# A nanobody against a Flavobacteriales sorting-domain protein

Let's begin with a lysine. It sits in a loop of our target, a T9SS type A sorting domain-containing protein from a Flavobacteriales bacterium, and offers a binder three things: a charged tip, a greasy stem and a backbone open to hydrogen bonding. Every structure and every effect on binding here comes from computation, with no experiment behind it.

The target sequence is: MKRTLPHLLRSVSLLSLLAISAPAFSGSGECKTTANMNVQCSRASALLQIHVGNCKKIGKVVMQITDTQGRVLYREEGKAMTGELVRRLDKGVFPRGTHTLTVVAKDFAITQRFTIE

Our starting nanobody is: EVQLVESGGGLVQPGGSLRLSCTTSTSLLNLYFVGWYRQAPGKQRELVASILDDGDTYYADSMKGRFTISRDNARNTVFLEMNNLTTEDTAVYYCNAIFIGRGGPLVMYWGQGTQVTVSS

We number each chain sequentially, without an antibody scheme. Our lysine is target K106, surrounded by binder F33 from CDR1 and S50, L52, D56 and Y58 from CDR2. CDR2 also reaches target K60, while CDR3 lies across strands carrying target V62, Q64 and V104. Each candidate is made from, and compared with, the best design so far, which we call the working design.

## 1. I100→T/M108→E

Our first candidate makes two CDR3 replacements, I100→T/M108→E, and the pair is predicted to be beneficial. Binder I100 only grazes target R75 and E77, whereas threonine hydrogen-bonds to R75. At binder position 108, a methionine with no steady partner becomes a glutamate that brushes target T111. The hydrogen bond is a tempting explanation, but we cannot divide the credit. Both replacements enter the working design.

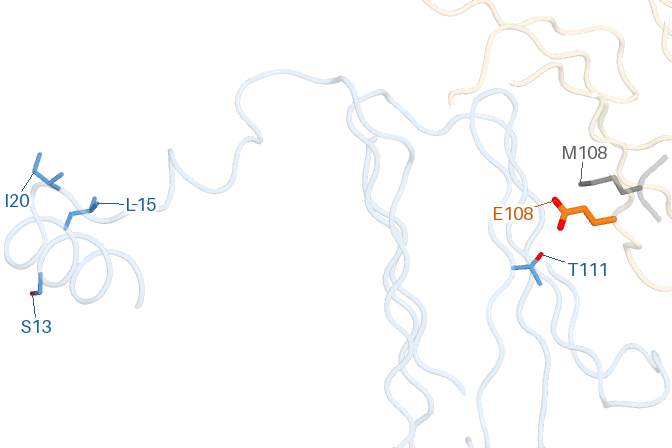
M108→E, with the old side chain in gray, the new one in orange, and target S13, L15, I20 and T111 in blue. Dashes in these pictures mark polar contacts in a single prediction; a bond that most other predictions lack is treated as absent in the text.

## 2. L52→V

In CDR2, L52→V is predicted to be deleterious. Leucine rests against both target K60 and K106, while the shorter valine reaches only K106. Binder D54 also loses K60, and binder L106 loses target T102, although new contacts form with target A109 and T111. Leucine's reach probably helps seat this loop against the lysine stems, and it stays.

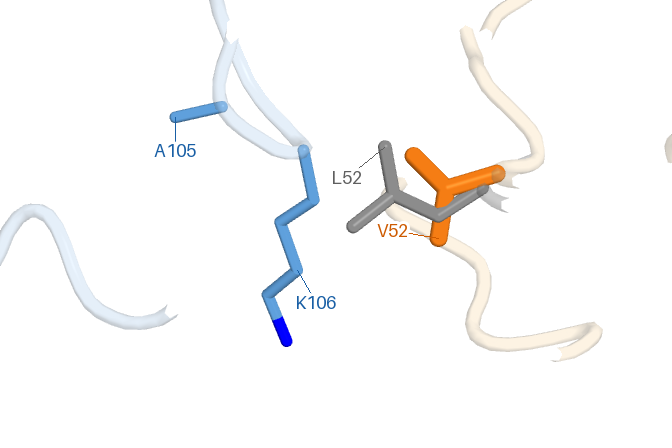
L52→V beside target A105 and K106, with the old binder laid onto the new pose.

## 3. L52→N/P105→T

Now we change CDR2 and CDR3 together with L52→N/P105→T, which is predicted to be strongly deleterious. In the working design, binder L52 lies against target K60 and K106, and binder P105 against target V72. The candidate cannot be placed reliably, so we have no new contacts to read. Putting polar groups into two nonpolar contacts may be the trouble, but either replacement could dominate.

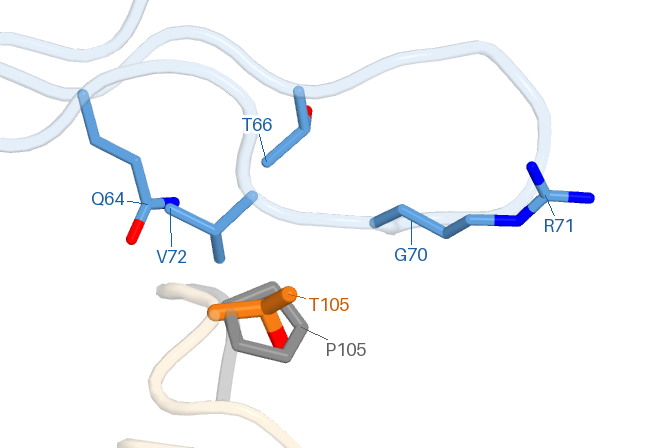
P105→T laid onto the earlier pose, near target Q64, T66, G70 and V72.

## 4. Y58→H

Exchanging one CDR2 ring for another, Y58→H, is predicted to be deleterious. Histidine touches the same target residues as tyrosine, K106 and D107. The losses appear farther along the loop, where binder L52, D53 and D54 all let go of target K60, at the cost of a salt bridge. Binder F33 and D56 gain contacts, yet we might infer that the larger tyrosine holds CDR2 in a better position. We keep Y58.

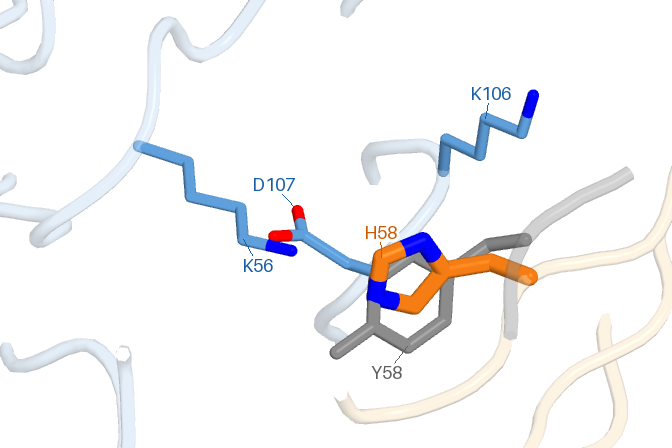
Y58→H with target K56, K106 and D107.

## 5. P105→V

Back in CDR3, P105→V is predicted to be beneficial. Proline leans on target V72, whereas valine settles against target T66 and G70. Next door, the backbone of binder G104 gains a hydrogen bond to target Q64. Binder F33 picks up target A109, binder L52 trades target K60 for A105, and the bond from binder T100 to target R75 disappears.

Removing proline's ring plausibly lets the loop rearrange while keeping a nonpolar side chain on the surface. V105 joins the working design.

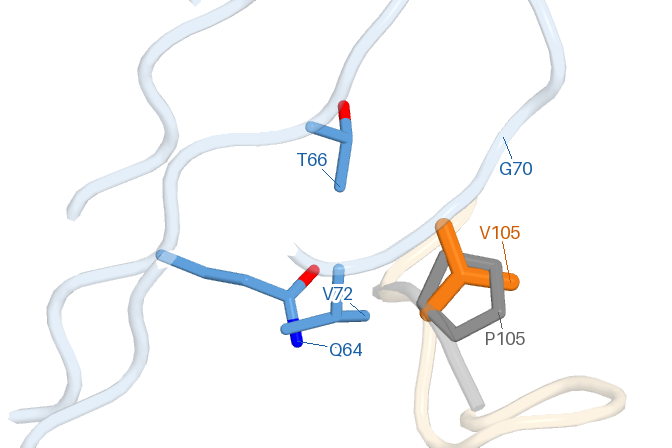
P105→V among target Q64, T66, G70 and V72.

## 6. Y58→T/I98→L

For Y58→T/I98→L, the predicted effect is strongly deleterious. In CDR2, threonine retains target D107 but loses tyrosine's contact with K106, and the salt bridge from binder D56 to that lysine goes too. In CDR3, leucine meets target A109 where isoleucine met V104, and binder G104 loses its bond to target Q64. Both loops are disturbed, so we cannot blame either replacement alone, and neither is kept.

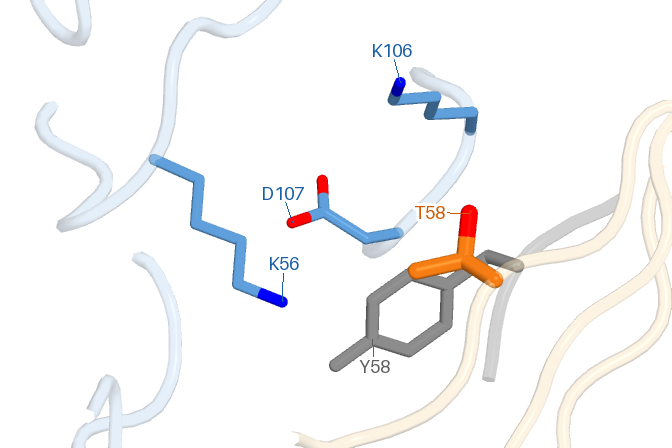
Y58→T alongside target K56, K106 and D107.

## 7. D53→T/E108→M

Next comes D53→T/E108→M, a combination predicted to be beneficial. Binder D53 gives up its salt bridge to target K60, and threonine finds no lasting partner. Meanwhile, where glutamate only brushed target T111, the restored methionine lies along A109, I110 and T111. Binder F33 gains target F108, though binder D56 loses its salt bridge and binder L106 leaves target V62.

A flexible, nonpolar chain seems well suited to this strand. Remember, though, that the same methionine had no steady contact at the start, so its surroundings apparently matter, and T53 may contribute. We carry both forward.

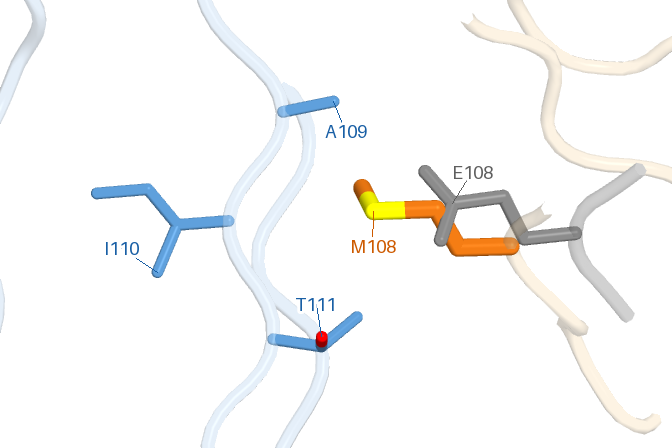
E108→M beside target A109, I110 and T111.

## 8. L52→W

The replacement L52→W is predicted to be strongly deleterious. Leucine now fits against target A105 and K106; with tryptophan, no trustworthy arrangement of the complex emerges. The large indole may simply not fit. Taken with the valine result, this suggests that size and shape matter here as well as hydrophobicity.

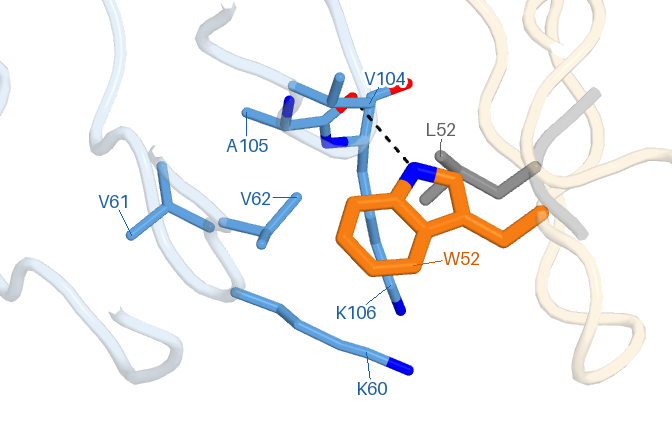
L52→W with target K60, V62, V104, A105 and K106.

## 9. L106→K

At the binder's own position 106, in CDR3, L106→K is predicted to be strongly deleterious. Leucine nestles against target Q64 and T102 while its backbone hydrogen-bonds to Q64. The lysine candidate's placement is too uncertain to interpret. A reasonable guess is that a charge is costly where the side chain lies against the target's strands, partly shielded from water.

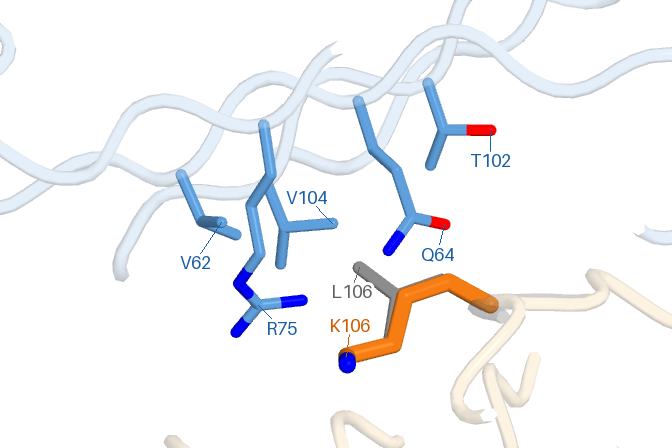
L106→K laid onto the earlier pose, near target V62, Q64, R75, T102 and V104.

## 10. L52→I/M108→S

Together, L52→I/M108→S are predicted to be deleterious. Isoleucine keeps both of leucine's partners, target A105 and K106. Serine, however, only skims target T111, where methionine covered A109 through T111. That lost packing is the more visible explanation, although the pairing leaves room for a cost from isoleucine's different branching. The working design is unchanged.

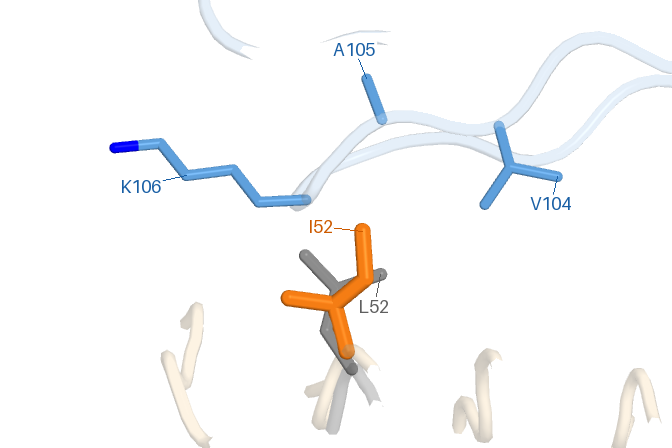
L52→I next to target V104, A105 and K106.

## 11. D54→N

In CDR2 again, D54→N is predicted to be deleterious. In the working design, it is binder D54 that forms a salt bridge with target K60. Asparagine has nearly the same shape but no charge, and it makes no steady contact; binder Y32 also slips off target V62. With so little else altered, we can reasonably infer that the negative charge matters.

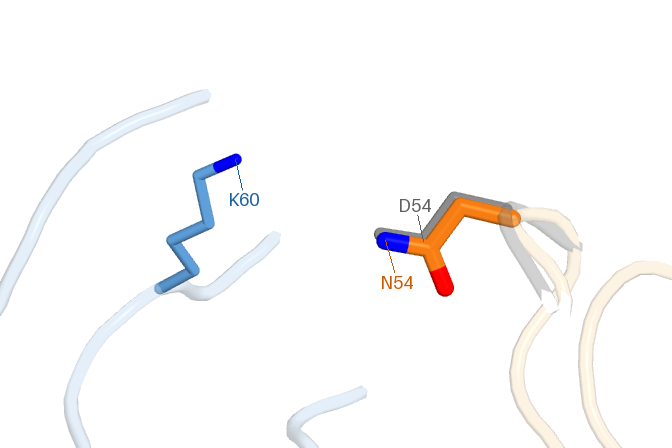
D54→N with target K60.

## 12. I98→F/V105→N

This candidate carries I98→F/V105→N, both in CDR3, and is predicted to be deleterious. Phenylalanine keeps isoleucine's partner, target V104, and adds T102, A109 and T111. But binder M108 loses target A109 and I110, perhaps because the ring competes for that surface. Asparagine makes only glancing contacts where valine sat against target T66 and G70. Even with new polar interactions elsewhere, wider contact at one position does not ensure a better design.

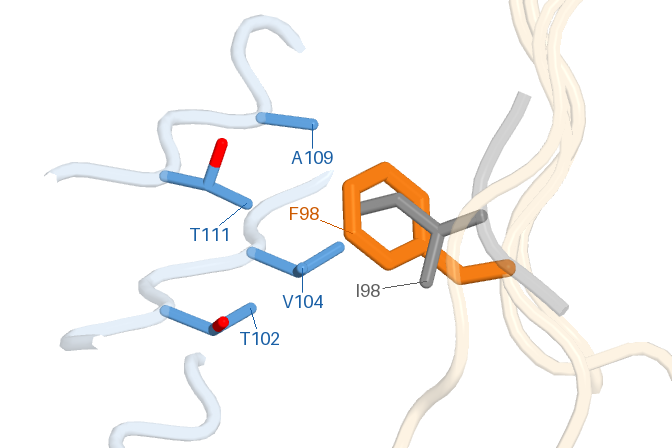
I98→F among target T102, V104, A109 and T111.

## 13. S50→G/M108→Y

With S50→G/M108→Y, the effect is predicted to be strongly deleterious. Binder S50 hydrogen-bonds to the backbone of target K106, and binder M108 follows the strand from target A109 to T111. The candidate yields no dependable model of the complex. Glycine removes the hydroxyl and tyrosine puts a rigid ring in place of a pliable chain, so either could be responsible.

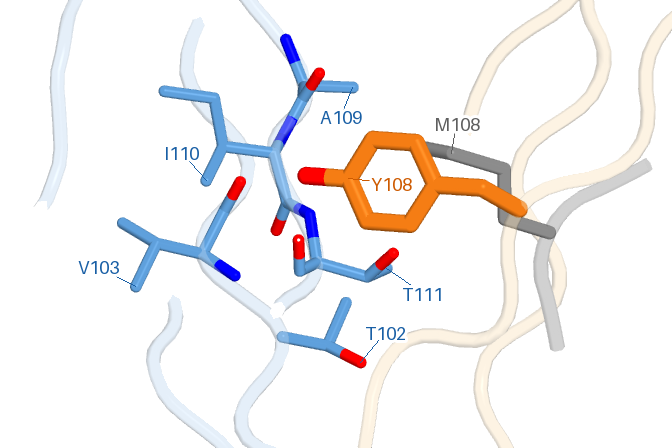
M108→Y laid onto the earlier pose, near target T102, A109, I110 and T111.

## 14. L106→Y

On its own, L106→Y is predicted to be strongly deleterious. Tyrosine preserves the packing and backbone bond to target Q64, exchanges T102 for V62, and adds a hydrogen bond to E77. Those local contacts hardly explain the outcome. Elsewhere, binder F33 loses target F108, binder L52 loses target A105, and binder G104 switches from target Q64 to R75. Perhaps accommodating the ring shifts the whole nanobody. Leucine stays.

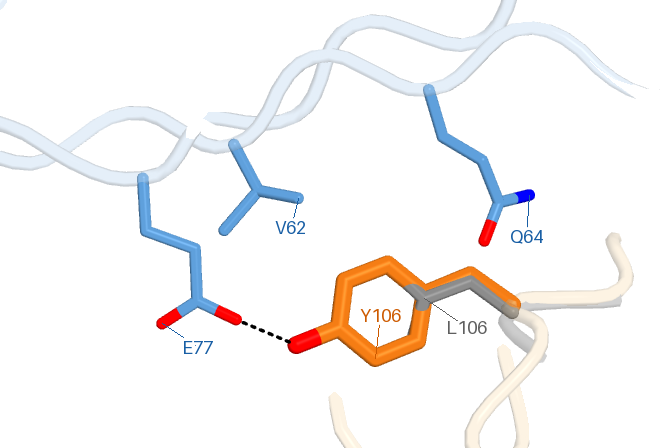
L106→Y with target V62, Q64 and E77, the old binder laid onto the new pose.

## 15. R102→N

The CDR3 replacement R102→N is predicted to be neutral. Arginine and asparagine each make only fleeting contact with target G70. Since changing both length and charge has so little effect, this side chain probably sits at the margin of the interface. The working design retains R102.

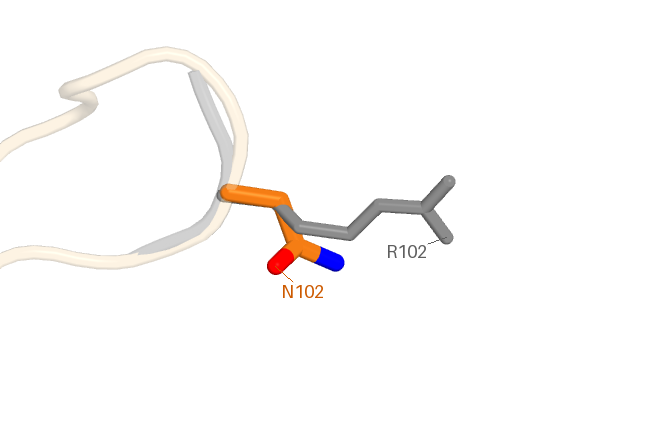
R102→N, with no target residue close enough to be drawn.

## 16. L52→I/G103→P

The pair L52→I/G103→P is predicted to be strongly deleterious. This time isoleucine holds target K106 but loses A105. In CDR3, proline gives up glycine's light touch on target V72. Its neighbors move as well: binder G104 bonds to target R75 instead of Q64, and binder V105 leaves target T66 and G70 for V72. Proline may restrict the loop's shape, though we cannot separate its effect from isoleucine's.

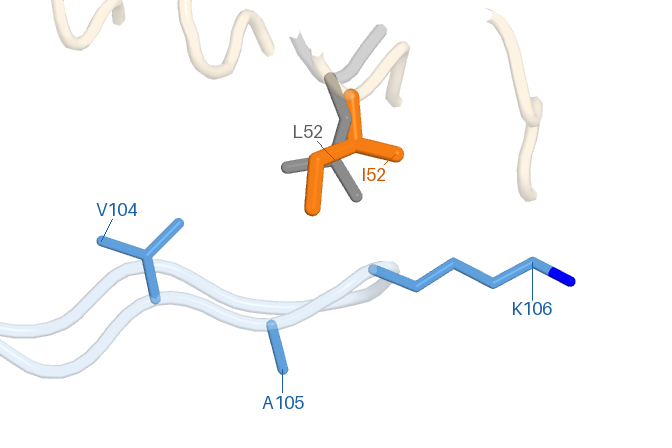
L52→I with target V104, A105 and K106.

## What this target wants

The best design overall is candidate 7, whose sequence is: EVQLVESGGGLVQPGGSLRLSCTTSTSLLNLYFVGWYRQAPGKQRELVASILTDGDTYYADSMKGRFTISRDNARNTVFLEMNNLTTEDTAVYYCNAIFTGRGGVLVMYWGQGTQVTVSS

It differs from the start by D53→T/I100→T/P105→V, since position 108 has returned to methionine. It is predicted to be far better than the starting nanobody, and its interface is modelled with confidence.

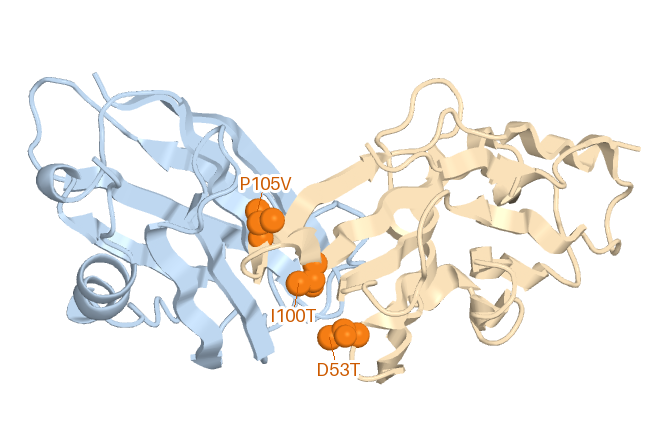
The final complex, with the target in pale blue, the binder in pale orange and the side chains that differ from the start as orange spheres.

So let's return to our lysine. Around target K106, the predictions favor a hydroxyl at binder position 50 for the backbone, leucine at 52 against A105 and K106, and tyrosine at 58 over K106 and D107. They also favor a negative charge at binder position 54, facing target K60. Binder Y32 and F33 cover the neighboring strands, and framework L47 and D61 meet target D107 and K56 respectively, though no candidate tests these four.

In CDR3, the predictions favor nonpolar side chains of moderate size: valine at 105 against target T66 and G70, and leucine at 106 against target Q64 and T102, with backbone hydrogen bonds to Q64. Binder I98 on target V104 and binder M108 along target A109 to T111 fit that pattern, although their evidence comes only from paired replacements.

What should we avoid? The predictions argue against shrinking or enlarging binder L52, putting a smaller residue at 58, neutralizing D54, or placing lysine or tyrosine at 106, and more tentatively against proline at 103. Above all, they favor judging a replacement by the whole interface, because a new contact in one loop can come with losses in another.